# A minibinder against the UPF0102 protein DCP55_06445

The starting design was a 90-residue helical minibinder, modelled with its third helix lying across the UPF0102 protein DCP55_06445 from a Chitinophagaceae bacterium. All structures and binding effects described here were computed, not measured.

Target sequence: MTSHIETGKKGEMLAANWLSQQGYIVIYKNWRFGKLEIDLIALHNEFIHFIEVKTRTTTRCGGPELSVNYKKFIHFQRASQSFLALHKKYKWVQYDVVAVTLVPEQEPIVELFSDVYF

Starting binder: MSFNEVRREAARVAIELFEGMRDMSPEERKEYAERRLEEIKEEAAREIDDPEEAEVFYYLVAHFLKKLLRAFEVGTAEELLEKLERRRRE

Structure prediction before any mutation:
């Protein structure tokens, strides 16, 4: 039986591989700085992308991956500011969500939701 | 205010700032944007009672404006401006 941790790790691996196939350069997986965590950090078209990966086991349309709130934005903003302070060459920031749907015995579905706070 | 209400107001401010700098040189736009964003940060801290709301408002304005300015430099600002206009009207 796959645990939530193992399912999440599989989802992150699939998201990183899928992004690479789309021309993204994944530069960090599970980036940490103090209490700040980002699932994936990738470069694409001179933008540094801060990416949350959401793994689910249903094909439900819409929902929480498109939901935004103060807490999520503040966490992303604080993480991106810390990252940019450490890596001064990056100027342009984007916040994305990648949803990975894992249904047993079916091909995984990977969806990118670009710039979710814009 | 809700997050979407703050986002709507931030979009309004970012659009106004961007439209006011269209005729500036790239260097003038950069200097103007930096000065105005600093002023907005200070104004938000003084005028918005909830510190988290003030922080979110400021960073949304900054994020929207910086994306608009980058898109303007490469000739693709119309698409982003239309998206922000929808935010402002909603």
């Amino acid at each position: 039986m796959t645990s939530h941790i193992e399912t999440g790790k599989k989802g992150e691996m699939l998201a990183a591989n899928w992004l690479s196939q789309q021309g993204y350069i994944v530069i960090y997986k599970n980036w940490r700085f103090g209490k700040l965590e980002i699932d994936l950090i990738a470069l694409h078209n001179e933008f540094i992308h801060f990416i949350e990966v959401k793994t689910r086991t249903t094909t439900r349309c819409g929902g929480p991956e498109l939901s935004v709130n103060y807490k999520k934005f503040i966490h992303f903003q604080r993480a991106s500011q810390s990252f940019l302070a450490l890596h001064k060459k990056y100027k342009w920031v984007q916040y994305d969500v990648v949803a990975v749907t894992l249904v047993p015995e079916q091909e995984p579905i990977v969806e990118l939701f670009s710039d979710v706070y814009f | 205010m809700s997050f979407n209400e703050v986002r709507r107001e931030a979009a309004r401010v970012a659009i106004e700032l961007f439209e006011g700098m269209r005729d500036m040189s790239p260097e003038e736009r950069k200097e103007y944007a930096e000065r105005r964003l600093e002023e907005i940060k200070e104004e938000a801290a003084r005028e918005i009672d909830d510190p988290e709301e003030a922080e979110v408002f400021y960073y949304l304005v900054a994020h929207f404006l910086k994306k608009l300015l980058r898109a303007f430099e490469v000739g693709t600002a119309e698409e982003l401006l239309e998206k922000l206009e929808r935010r402002r009207r909603e």

At one end of the interface, binder F3, V6 and V56 gathered around target Y70. At the other, binder F64, K67 and residues of helix 4 surrounded the target's terminal F118. Each variant was compared with the parent sequence, the best design up to that point.

## 1. V6->I

Binder V6, in helix 1, rested against target Y70. Predicted affinity was essentially unchanged with isoleucine, and the parent sequence stayed. I6 touched the same ring, so its extra carbon apparently added little.

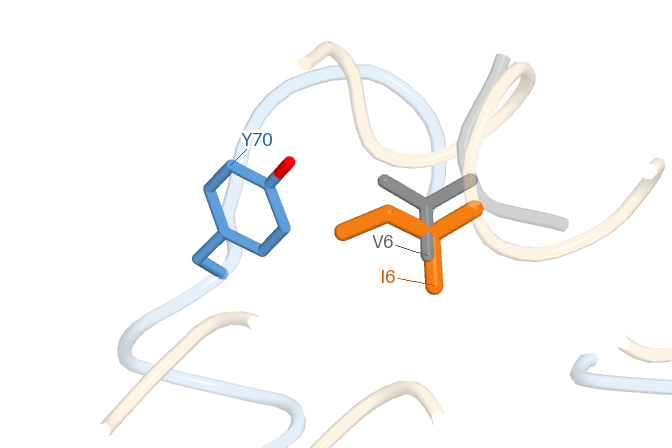
V6->I beside target Y70, with the old side chain gray, the new one orange and the target's residues blue. These views use one predicted model apiece and draw its polar contacts as dashes; the description keeps to bonds found in a majority of the models.

## 2. Y59->E, K67->R

In helix 3, Y59 touched target F73 and Q77, while K67 hydrogen-bonded to target Q94, paired with D115 and touched F118. Together the mutations were predicted to improve binding, and both were kept. E59 added a hydrogen bond to Q77. R67 retained the salt bridge and traded Q94 for target F47, perhaps helped by its broad guanidinium group. Either mutation could explain the gain.

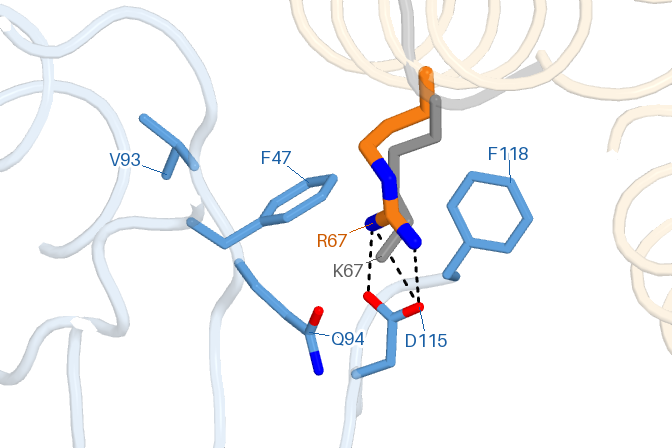
K67->R with target F47, Q94, D115 and F118.

## 3. M1->Y, V56->Y

Binder M1 made a backbone hydrogen bond to target Y70, and V56, in helix 3, sat among target Y70, F73 and I74. This variant had lower predicted affinity and was dropped. Y1 found no lasting partner, Y56 lost I74, and binder F3 lost F73, suggesting crowding by the larger ring at 56.

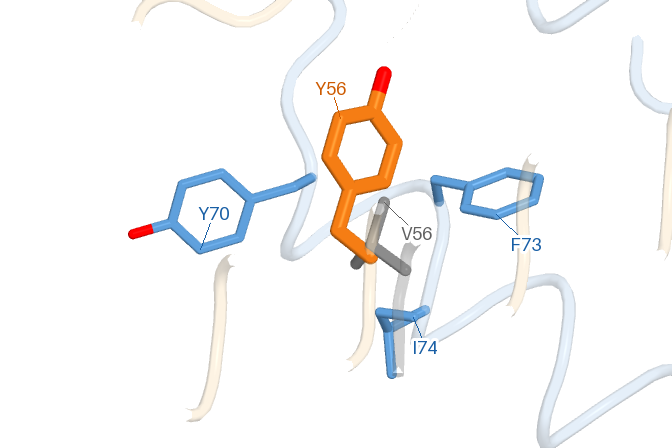
V56->Y among target Y70, F73 and I74.

## 4. H63->F

Midway along helix 3, H63 touched only target Y95. Phenylalanine was predicted to stabilize the complex and entered the parent sequence. It reached target Y117 and F118 as well as Y95; this aromatic patch probably suited a nonpolar ring better than a polar imidazole.

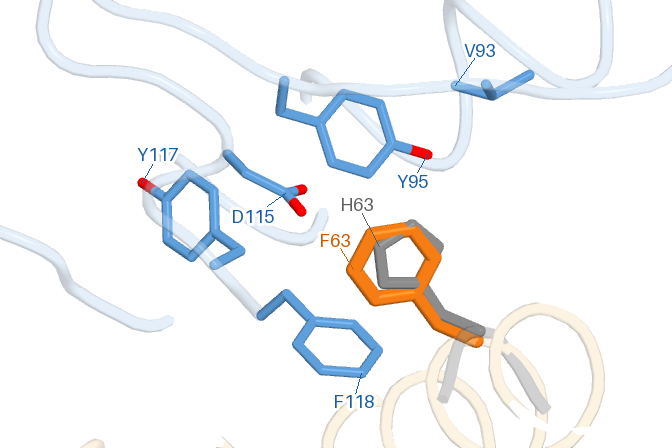
H63->F with target Y95, Y117 and F118.

## 5. V56->A, F64->Y, R70->V

Along helix 3, V56 touched target Y70, F73 and I74, and F64 met target F118. R70 paired with target E46 and lay against F47 and W92. The combination was predicted to impair binding and was discarded. A56 kept only Y70, and V70 only W92. These losses may have outweighed a new hydrogen bond from Y64 to the backbone of target Y117.

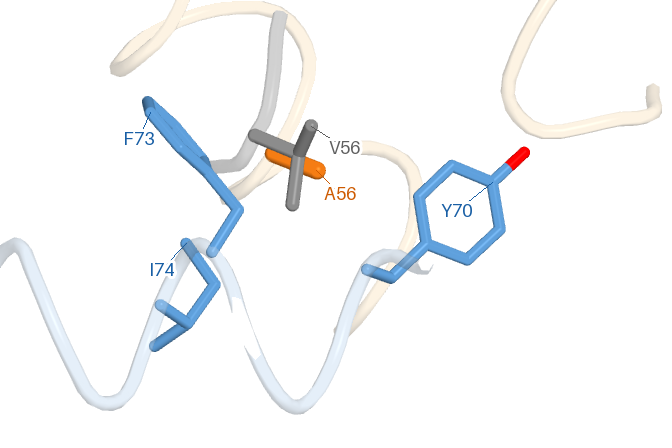
V56->A among target Y70, F73 and I74.

## 6. F64->M, L80->A, L84->N

F64 and the helix 4 leucines L80 and L84 all bordered target F118. The variant was inferior by the score and was set aside. Each replacement still touched F118, but more flexible, smaller or polar side chains probably enclosed it less well.

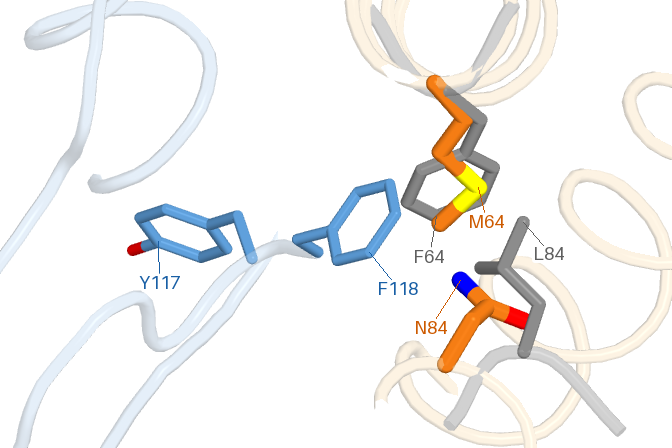
F64->M and L84->N near target Y117 and F118.

## 7. K83->L

K83, in helix 4, touched target F118 and hydrogen-bonded to the backbone of target D115. Leucine was predicted to be damaging, so the parent sequence stood. L83 preserved the F118 contact but could not donate the hydrogen bond, a plausible cost in this background.

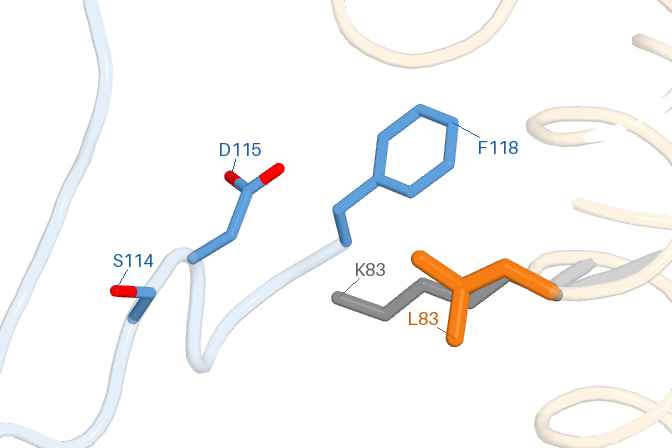
K83->L with target S114, D115 and F118.

## 8. R22->K

R22, in helix 1, had no persistent contact with the target. Lysine was predicted to be tolerated, without benefit, and was not adopted. It likewise lay outside the interface and conserved the charge.

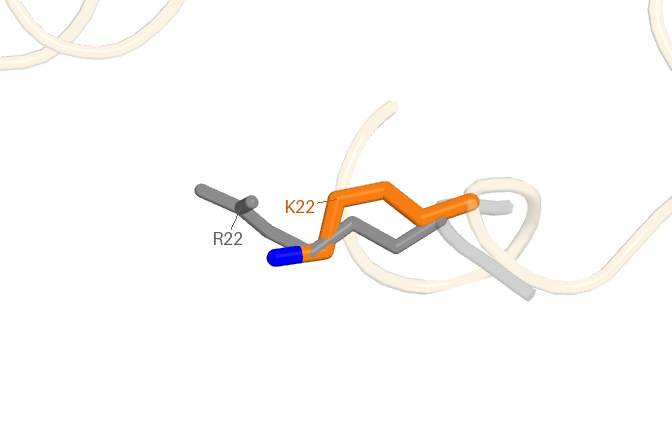
R22->K, with no target residue near enough to draw.

## 9. A14->V, K66->R, K83->L

A14 in helix 1 lay off the interface, K66 in helix 3 grazed target W92, and K83 engaged target D115 and F118. Predicted affinity was higher, and all three mutations were carried forward.

R66 lay against W92 and hydrogen-bonded to the backbone of target K91, while L83 touched F118 and V14 remained off the interface. Binder E73 gained a salt bridge to K91, and binder R7 and R67 bonded to the target backbone at F118 and V93. Because K83->L alone had been unfavorable, the benefit probably depended on R66, V14 or both.

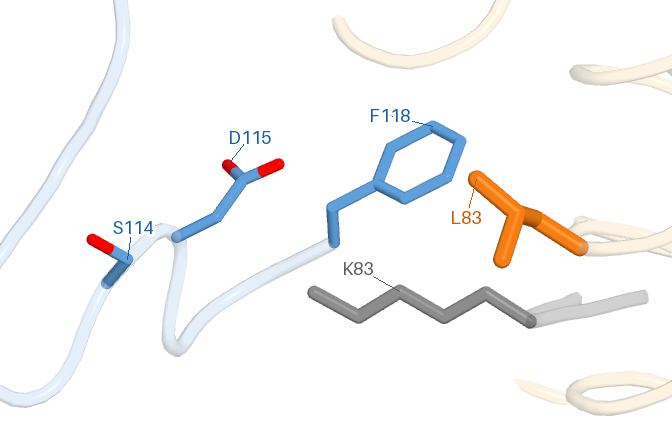
K83->L beside target S114, D115 and F118.

## 10. R66->Y, L83->Y

Binder R66 engaged target K91 and W92, and L83 touched target F118. The two tyrosines were predicted to destabilize the complex severely and were rejected. Y66 lost the K91 hydrogen bond and only brushed W92. Y83 still met F118, but binder R7 and R87 lost contacts there, so either site could have contributed.

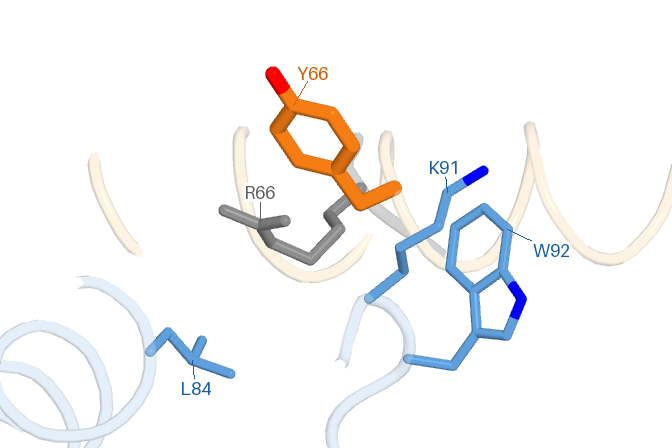
R66->Y with target L84, K91 and W92.

## 11. E52->M, E73->K, L83->F

At opposite ends of helix 3, E52 touched target Y70 and E73 engaged target K91 and W92; binder L83 bordered F118. Predicted affinity hardly moved, leaving the parent sequence in place. M52 and F83 kept their partners, while K73 put a positive charge near K91. Either the lost salt bridge mattered little or other changes, such as a hydrogen bond from binder E53 to Y70, compensated.

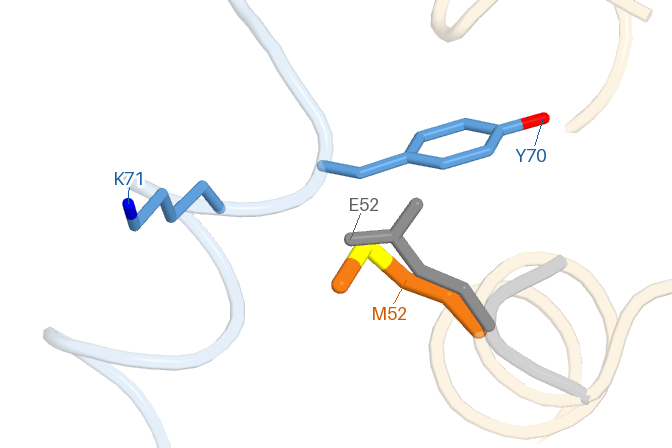
E52->M beside target Y70 and K71.

## 12. E59->Y, F63->H, R67->K

These mutations restored starting residues. E59 had hydrogen-bonded to target Q77 and Q81, F63 had touched target F73, V93, Y95, Y117 and F118, and R67 had engaged target F47, V93, D115 and F118. The reversion was inferior by the score and was not kept. Y59 packed broadly without those hydrogen bonds, H63 touched only Y95, and K67 lost F47 and V93. Any of these losses could have mattered.

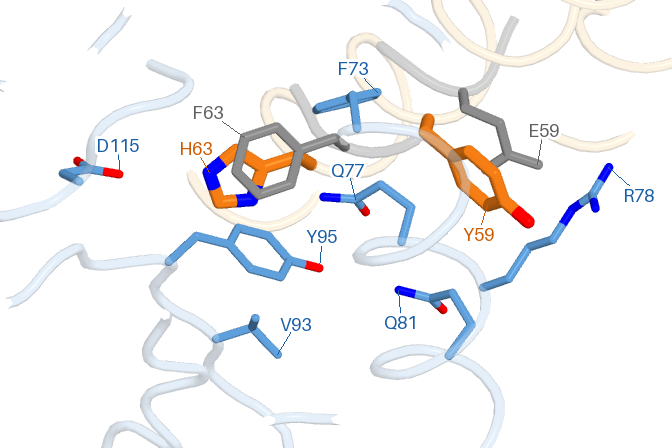
E59->Y and F63->H with target F73, Q77, Q81 and Y95.

## 13. F63->Y, R70->K, L83->I

Binder F63 occupied the aromatic patch, R70 lay against target F47 and W92, and L83 touched target F118. Predicted affinity was far lower, and the parent sequence stayed. Y63 hydrogen-bonded to target D115 but lost V93 and Y117. K70 and I83 kept their contacts, with K70 adding a salt bridge to target E46. A hydroxyl in the nonpolar patch was a plausible cause, though it was not tested alone.

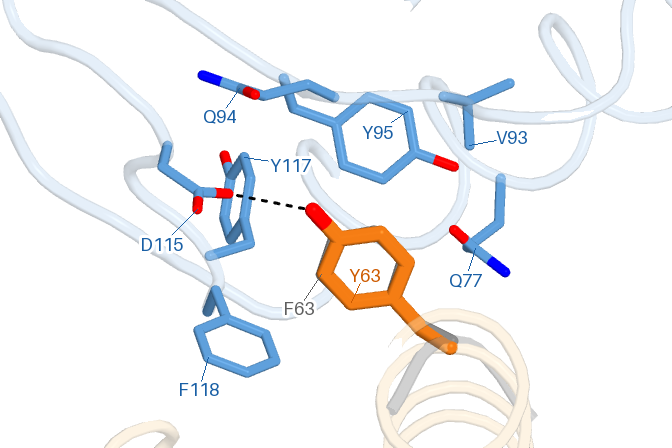
F63->Y with target V93, Y95, D115, Y117 and F118.

## 14. F3->Y, L60->H

F3, in helix 1, touched target V68, N69, Y70, F73 and Y117, and L60, in helix 3, touched F73. The pair was predicted to be roughly neutral and was not adopted. Y3 kept the same neighbors, and H60 added a hydrogen bond to the Y117 backbone, perhaps offsetting contacts lost by binder E53, F63 and R67.

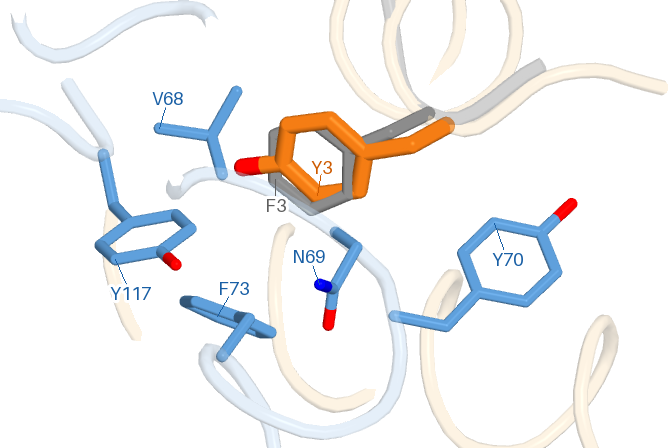
F3->Y among target V68, N69, Y70, F73 and Y117.

## 15. F63->H, F64->L, R67->K

Binder F63, F64 and R67 all met target F118, with F63 also spanning the aromatic patch and R67 reaching target F47, V93 and D115. The mutations were predicted to impair binding greatly and were discarded. H63 kept only Y95, K67 lost F47 and V93, and L64 still touched F118. Together they probably thinned the packing at the center of the interface.

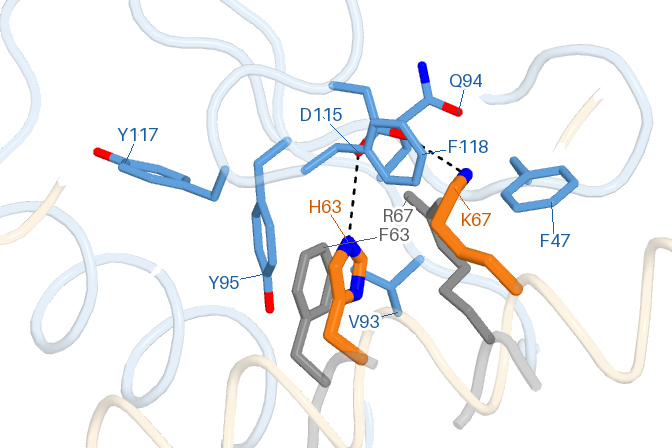
F63->H and R67->K with target F47, V93, Y95, D115 and F118.

## 16. F3->K

Binder F3 nestled among target V68, N69, Y70, F73 and Y117. Lysine was predicted to destabilize the complex, so phenylalanine remained. K3 hydrogen-bonded to the V68 backbone but lost N69, F73 and Y117, suggesting that a slender charged chain could not replace the ring's broad surface.

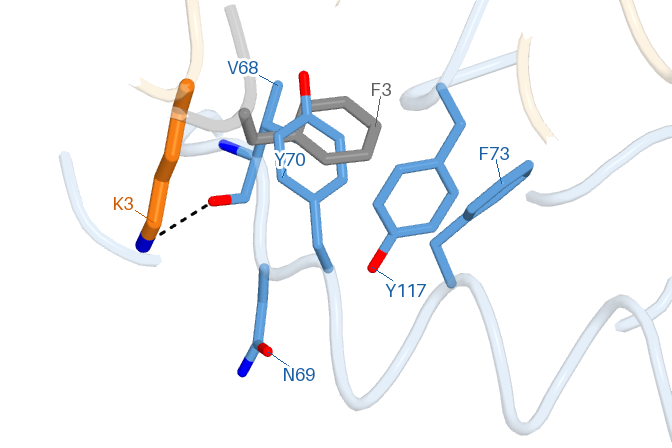
F3->K among target V68, N69, Y70, F73 and Y117.

## The final design

Variant 9 was best overall and far superior to the start by the score. It carried A14->V, Y59->E, H63->F, K66->R, K67->R and K83->L, and its interface was predicted with confidence.

Final binder: MSFNEVRREAARVVIELFEGMRDMSPEERKEYAERRLEEIKEEAAREIDDPEEAEVFYELVAFFLRRLLRAFEVGTAEELLELLERRRRE

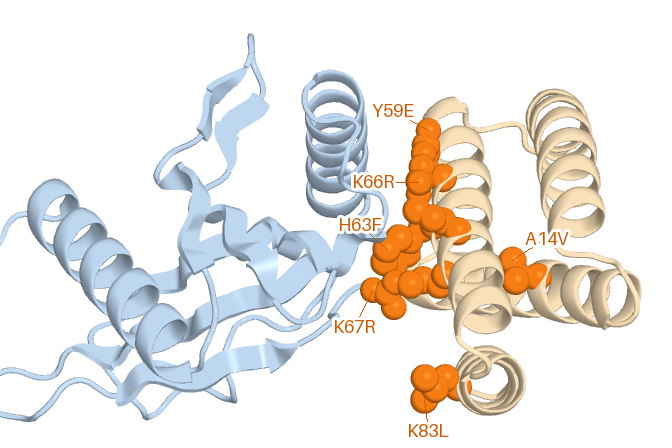
The final complex, with the target pale blue, the binder pale orange and side chains that differ from the start as orange spheres.

## What this target wants

The predictions most directly favored phenylalanine at binder position 63, against target Y95, Y117 and F118, and an aromatic ring at position 3, beside target Y70 and F73. Combined mutations also pointed to valine at 56 and a hydrophobic enclosure of F64, L80 and L84 around target F118.

Around that core, the favored designs placed E59 near target Q77 and Q81, and arginines at 66 and 67, where they could both lie against rings and bond to the target backbone. These residues were never tested singly.

The predictions argued against lysine at 3 and histidine at 63. With less certainty about the individual cause, they also disfavored tyrosine at 63 or 66, much smaller or larger residues at 56, and a smaller or more polar lining around target F118.